# Designing a minibinder against a short chain dehydrogenase

The target is a short chain dehydrogenase from Alphaproteobacteria.

Target sequence: MKTILITGAAKRIGESIVRSLAVDGHNILIHYNNSENEAKKLQNYLKNKKIASSIYKSNLENEKDIETLLEKINSDYGNKLDTIINCASTFGLDSAKNVNSKSFDKHMSTNLLAPIILSKYLANNCVRTRDNNIINIIDQRVLRLNPSYFSYSISKYGLWGATKMMAQEYSPYVRVNGIAPGPIIANTDQSEADFDKEASNTPLGHKPDIYDISNAIKFILSTKSVTGQIIAIDSGQHLSWETPDFVPAKKIDK

Starting binder: MKKKSSVKQFMGHVLPHGDKWLLSLNAIFKEDDDEFMYEANLIFDKKEDAEKALKDSEEYVEKNKKNLSLKKFRKYLRKLRKKYGL

Computed backbone of the complex, before any changes:
Amino acid sequence: MKTILITGAAKRIGESIVRSLAVDGHNILIHYNNSENEAKKLQNYLKNKKIASSIYKSNLENEKDIETLLEKINSDYGNKLDTIINCASTFGLDSAKNVNSKSFDKHMSTNLLAPIILSKYLANNCVRTRDNNIINIIDQRVLRLNPSYFSYSISKYGLWGATKMMAQEYSPYVRVNGIAPGPIIANTDQSEADFDKEASNTPLGHKPDIYDISNAIKFILSTKSVTGQIIAIDSGQHLSWETPDFVPAKKIDK
Amino acid sequence: MKKKSSVKQFMGHVLPHGDKWLLSLNAIFKEDDDEFMYEANLIFDKKEDAEKALKDSEEYVEKNKKNLSLKKFRKYLRKLRKKYGL
């Protein structure tokens, strides 16, 4: 049994990870920022299945809010936290020509600095004889860049670099790995014809399955020889020889 | 129920693509409380045509952004391709 903090856990990819890991009987710490109703629904779902869970509100842009979050987690769980899944993310468009400090800092704070601070907490407070894990949800875009996603891509590329460096520094006590999802469509209103077209836009000929992210997480958690890695869950999209005319729509977590 | 769809952000680039020109169009759509991104890529023989198409798309999105769904935007993109013989 693991005690797992999942950031951005109330919706989309984060929620799917929570539901998948709960089946394995883990203790789930659900972080959210604005999705309180969804977080409470998810906690009630886990409670009805007799699975231990807690919910935590925090704005990961704000370092004081992160400190308050960690104080509460420490008060509630002490050194029992052994796994962090950094899934919370912010997303916006900008370019090198129009970048501004507000947009840049928002991406750096939420997508890069917050995972680093949370990872530092785990490394400093974990039980060193356990298999402790940090898993960073990155983005396949770090493997195939687009100039319209400038600040976002820099933040995720930096998180990939941080993943490798933290894996070096926190060994042998904490394993640090990344998952780079491609476009995943859950709860879509797309027609069957539109779906078939978008599925053909990847080398494997199908869109990534959201449950494959959870399967990759379970692989990392069960495989103690894995550290410092990134696993792309994008049906090979980062390997495409040509830029596709249409990239499948990707729902953005809030 | 009727969902309201709008464009929160839109950005395009005209980029070199071998001997041709790539128009990369990127949008964040907002539907109720959900946001999602969409990317479209159009290949032009001439830079001038790609630049005209970028301006066309910027004007179209600005005019319609308060009530623009992904479905409507895809229809627009098909018309844009046809206009430029793509």

Every structure and binding effect described here is computed, and none is measured.

## Trial 1: H13F

What does H13F do in the binder's first strand?

Prediction: The design ranks about the same, so the parent sequence stays. Histidine hydrogen-bonds to target S148. Phenylalanine cannot, but it touches target S95, P147 and S148, and that wider contact may offset the loss.

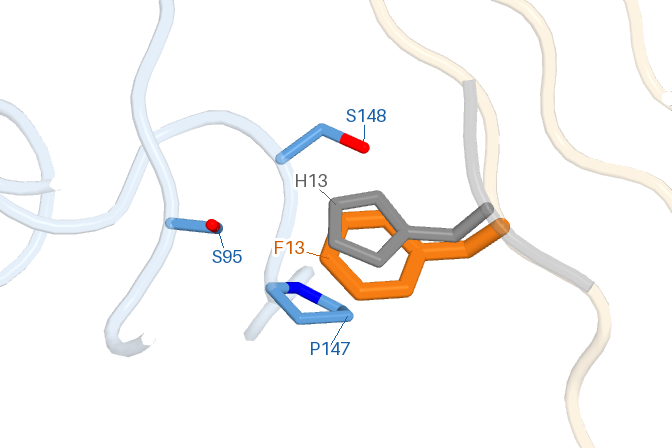
H13F beside target S95, P147 and S148, with the old side chain gray, the new one orange and target residues blue. Throughout, dashed lines are the polar contacts of just the one model drawn; only those that persist from model to model count as bonds in the text.

## Trial 2: E39K

How does reversing a third-strand charge with E39K fare?

Prediction: The effect is neutral, and the mutation is dropped. The glutamate's salt bridge to target R141 and backbone pairing with V247 disappear, while lysine only grazes N146 and D245. The binder shifts and its M37 reaches target Y152, possibly compensating.

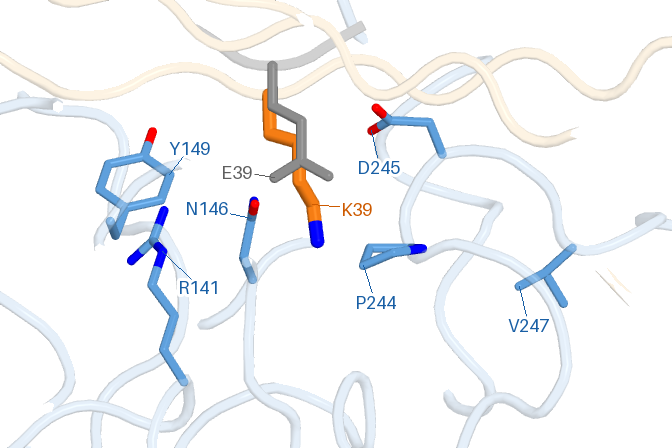
E39K with target R141, N146, Y149, P244, D245 and V247.

## Trial 3: E35D/L68M

What follows from E35D in the third strand and L68M in a loop?

Prediction: The pair ranks higher and becomes the parent sequence. The shorter acid trades backbone pairing with target I252 for contact with F91, and binder E39 now meets target Y149. Position 68 has no lasting target contact either way, but neither mutation is tested alone, so the credit cannot be assigned.

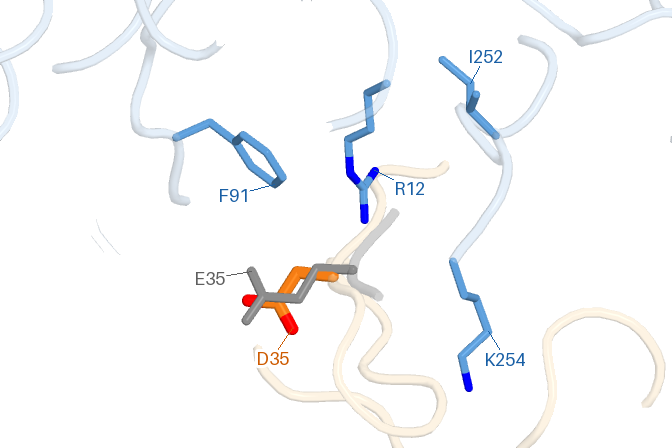
E35D with target R12, F91, I252 and K254.

## Trial 4: R81W

What happens with R81W in the second helix?

Prediction: The effect is strongly positive, and W81 is carried forward. Arginine has no stable target contact in the parent sequence, whereas tryptophan lies against target F246, V247 and P248. Covering this hydrophobic stretch with a broad ring probably drives the gain. The binder also repositions, its E39 gaining a salt bridge to target R144 and its R78 losing one to D194.

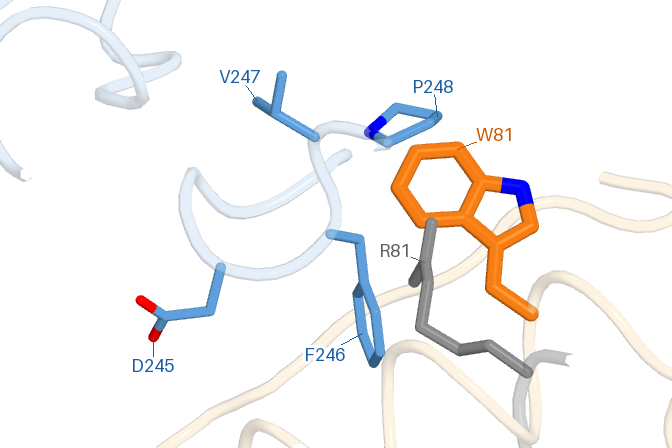
R81W with target D245, F246, V247 and P248.

## Trial 5: S5A

Does S5A, in the first strand, matter?

Prediction: It ranks lower, so serine stays. Neither side chain holds a contact with the target. Binder W81 loses touch with target F246, which suggests an indirect cost, though the local contacts do not explain it.

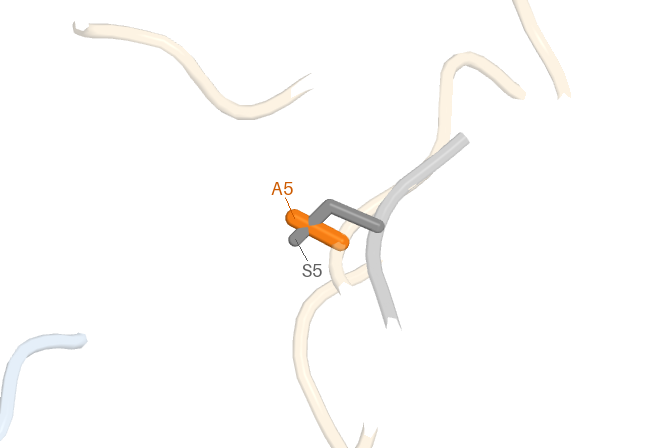
S5A, with no target residue close enough to draw.

## Trial 6: H13M

How does a flexible side chain, H13M, do in the first strand?

Prediction: The effect is negative, and histidine is retained. Methionine still touches target P147 and S148 but gives up the hydrogen bond to S148. Unlike phenylalanine earlier, it adds no S95 contact, which may leave the loss uncompensated.

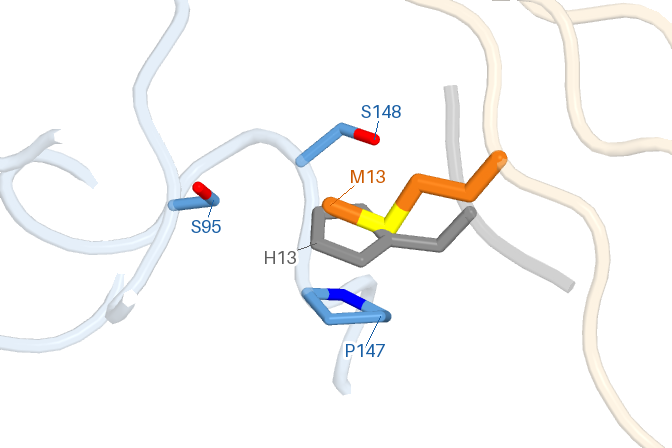
H13M with target S95, P147 and S148.

## Trial 7: S24T

What does adding a methyl group with S24T do in the second strand?

Prediction: This design ranks higher and becomes the parent sequence. Serine only brushes target N146, while threonine hydrogen-bonds to it. Its branched side chain favors strands and may hold the hydroxyl in position. Binder L70 and R78 also gain contacts with target I185 and P248, respectively.

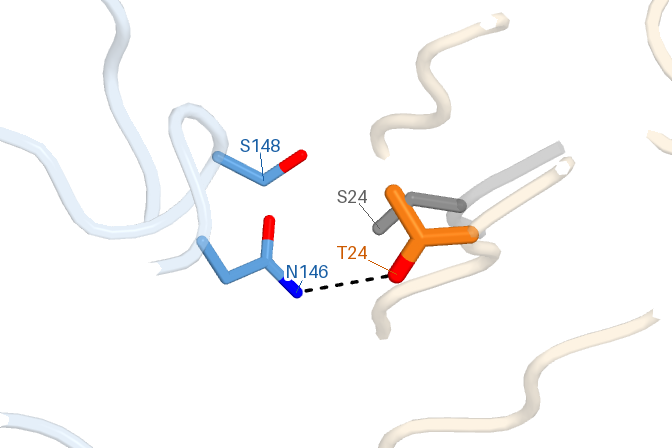
S24T with target N146 and S148.

## Trial 8: M37L

Can M37L stand in for the third strand's methionine?

Prediction: The effect is strongly negative, so M37 stays. Methionine touches the target's aromatic F91, Y149 and Y152. Leucine keeps F91 and Y149 but misses Y152, despite adding I252 contact and backbone pairing with K250. A long, unbranched chain appears to fit this cluster better.

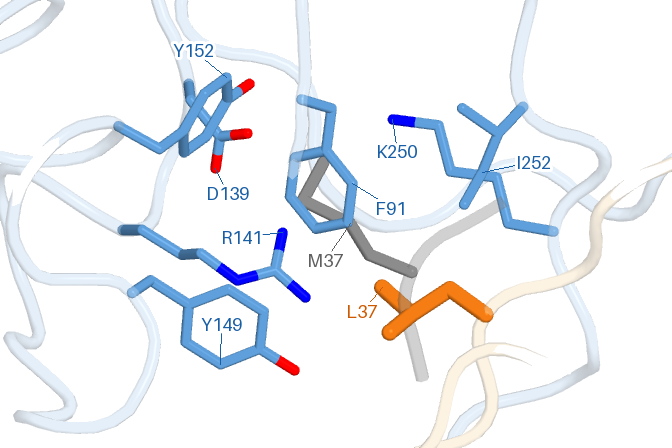
M37L with target F91, D139, R141, Y149, Y152, K250 and I252.

## Trial 9: M37N/R74D

What comes of M37N together with R74D in the second helix?

Prediction: The pair ranks far lower and is discarded. Asparagine hydrogen-bonds to target R141 and Y149 but also misses Y152. Aspartate forfeits the arginine's salt bridges to target D196 and D245, acids likely to repel it. The binder shifts, and either mutation could be responsible.

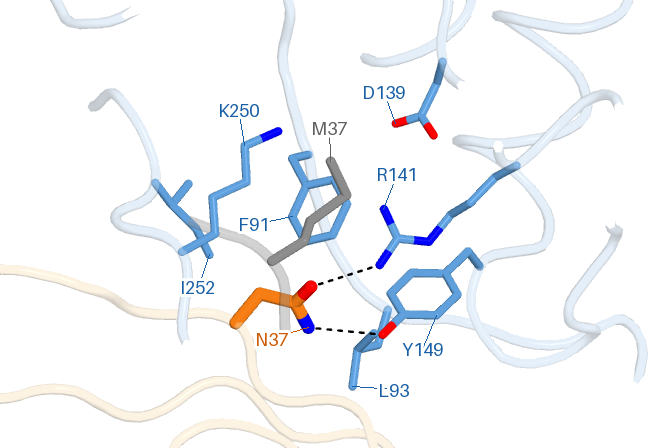
M37N with target F91, L93, D139, R141, Y149, K250 and I252.

## Trial 10: L15Y/R78E

How do L15Y in the first strand and R78E in the second helix fare?

Prediction: Their effect is strongly negative, and neither is kept. Tyrosine hardly reaches target P147, where leucine rests. Glutamate gains a salt bridge to target K197 but loses the arginine's contacts with F195 and P248 and its hydrogen bond to the F246 backbone. The losses probably outweigh the bridge, though the mutations cannot be separated.

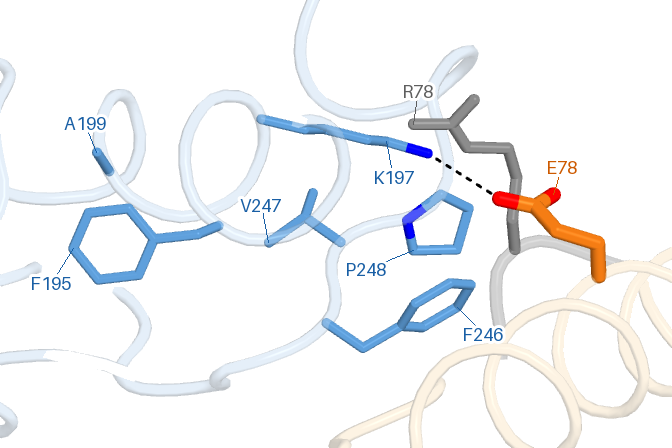
R78E with target F195, K197, A199, F246, V247 and P248.

## Trial 11: N41L

What does N41L bring to the third strand?

Prediction: It ranks lower, leaving the parent sequence unchanged. Leucine keeps asparagine's contact with target W241 and adds T243, including a backbone hydrogen bond. However, binder T24 loses its hydrogen bond to target N146, which may cost more than is gained.

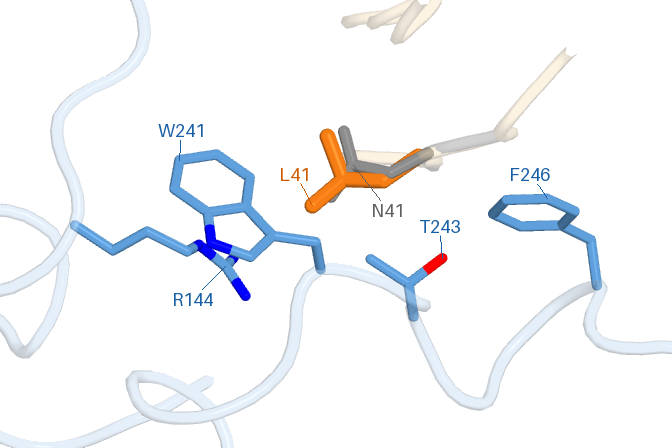
N41L with target R144, W241, T243 and F246.

## Trial 12: M37P

How does the third strand respond to M37P?

Prediction: The effect is negative, and methionine remains. Proline touches only target F91, leaving Y149 and Y152, and lacks the backbone NH used in strand pairing. Every replacement tried here misses Y152, but the contacts do not explain why proline costs less than leucine.

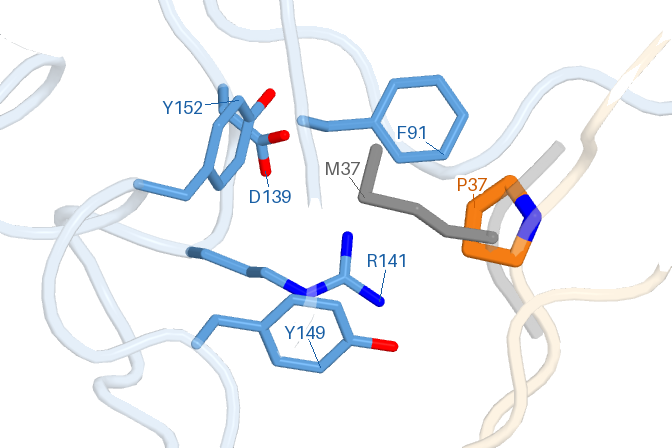
M37P with target F91, D139, R141, Y149 and Y152.

## Trial 13: L70N

What happens when L70N puts a polar group in the second helix?

Prediction: The design ranks lower and is set aside. Leucine meets target I185, whereas asparagine finds no lasting partner. Binder R74 also loses its salt bridge to target D245, so the hydrophobic contact may help position the helix.

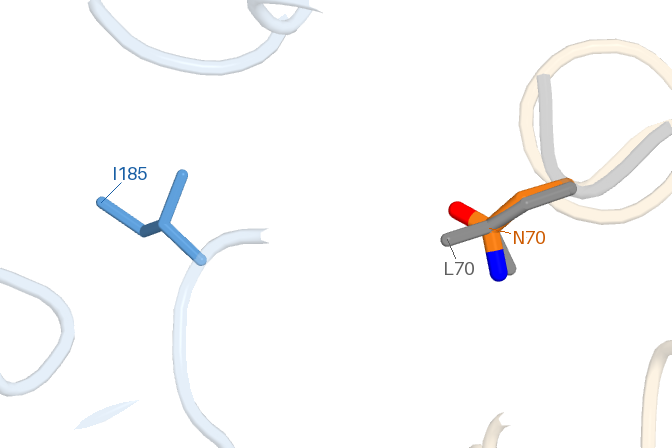
L70N with target I185.

## Trial 14: N26E

What does a charge from N26E do in the second strand?

Prediction: The effect is strongly negative, so N26 stays. Asparagine hydrogen-bonds to target N146, S148 and Y149, while glutamate keeps only the N146 bond. Binder T24 and E39 lose their bonds to target N146 too. This site probably needs a short amide that both donates and accepts hydrogen bonds.

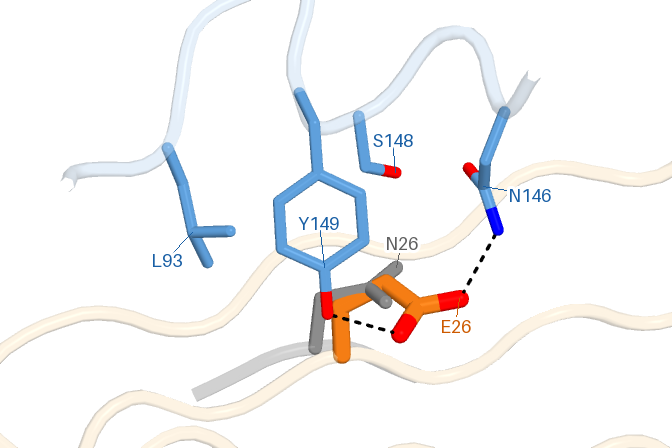
N26E with target L93, N146, S148 and Y149.

## Trial 15: L22A/L77R

What results from L22A in the second strand with L77R in the second helix?

Prediction: The pair ranks far lower and is not adopted. Alanine still touches target W241, with less surface than leucine. Arginine keeps contact with target F246 and hydrogen-bonds to the D245 backbone, but neighboring binder R74 loses its links to target F195, D196 and F246. Crowding between arginines is plausible, although neither mutation is isolated.

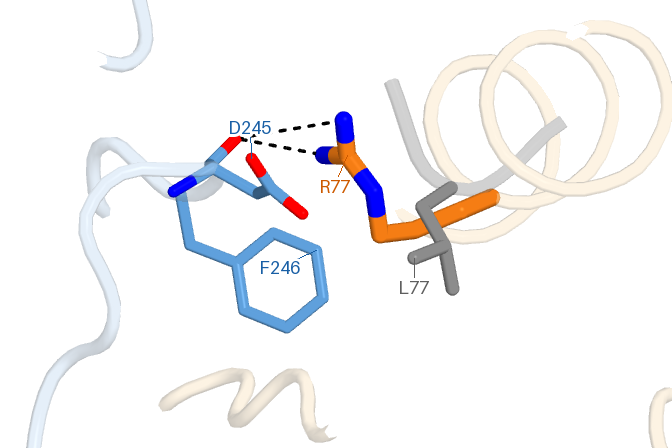
L77R with target D245 and F246.

## Trial 16: H13Y

How does H13Y compare in the first strand?

Prediction: The effect is negative, and histidine stays. Tyrosine touches target P147 and S148, but despite its hydroxyl, the S148 hydrogen bond is lost. Like methionine, it lacks phenylalanine's potentially compensating S95 contact, although phenylalanine is tested in an earlier parent sequence.

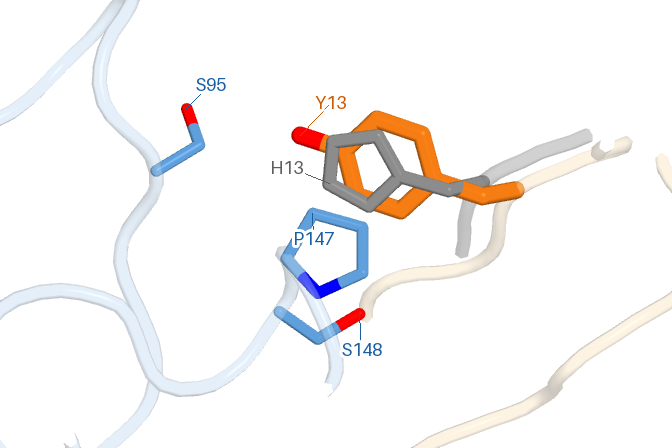
H13Y with target S95, P147 and S148.

## The resulting design

The best design carries S24T/E35D/L68M/R81W and ranks far higher than the start, with a confidently predicted interface.

Final binder: MKKKSSVKQFMGHVLPHGDKWLLTLNAIFKEDDDDFMYEANLIFDKKEDAEKALKDSEEYVEKNKKNMSLKKFRKYLRKLWKKYGL

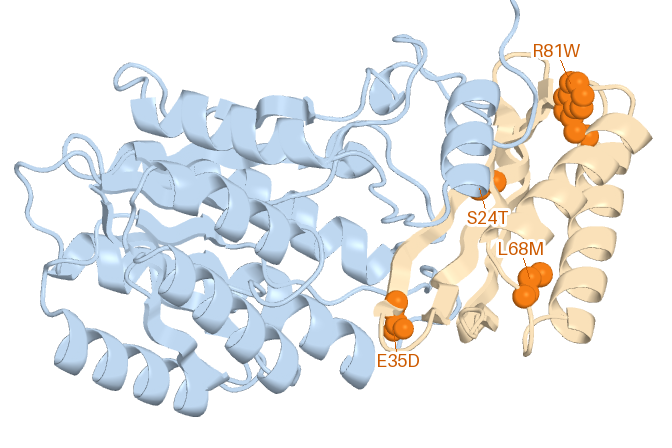
The final complex, with the target pale blue, the binder pale orange and side chains that differ from the start as orange spheres.

## What this target wants

Along the target loop from N146 to Y149, the predictions favor precisely placed hydrogen bonds from binder T24, N26 and H13. Beside them, the target's F91, Y149 and Y152 suit a flexible methionine at binder position 37.

In the second helix, the predictions favor a large aromatic at 81 against target F246 and V247, and leucine at 70 against I185. Binder R74 complements target D196 and D245, while R78 and L77 flank the hydrophobic stretch, though these positions are changed only in paired mutations.

The predictions argue against glutamate at binder position 26, leucine or proline at 37, methionine or tyrosine at 13, and asparagine at 70. They also discourage local gains that cost an existing hydrogen bond, as with leucine at 41.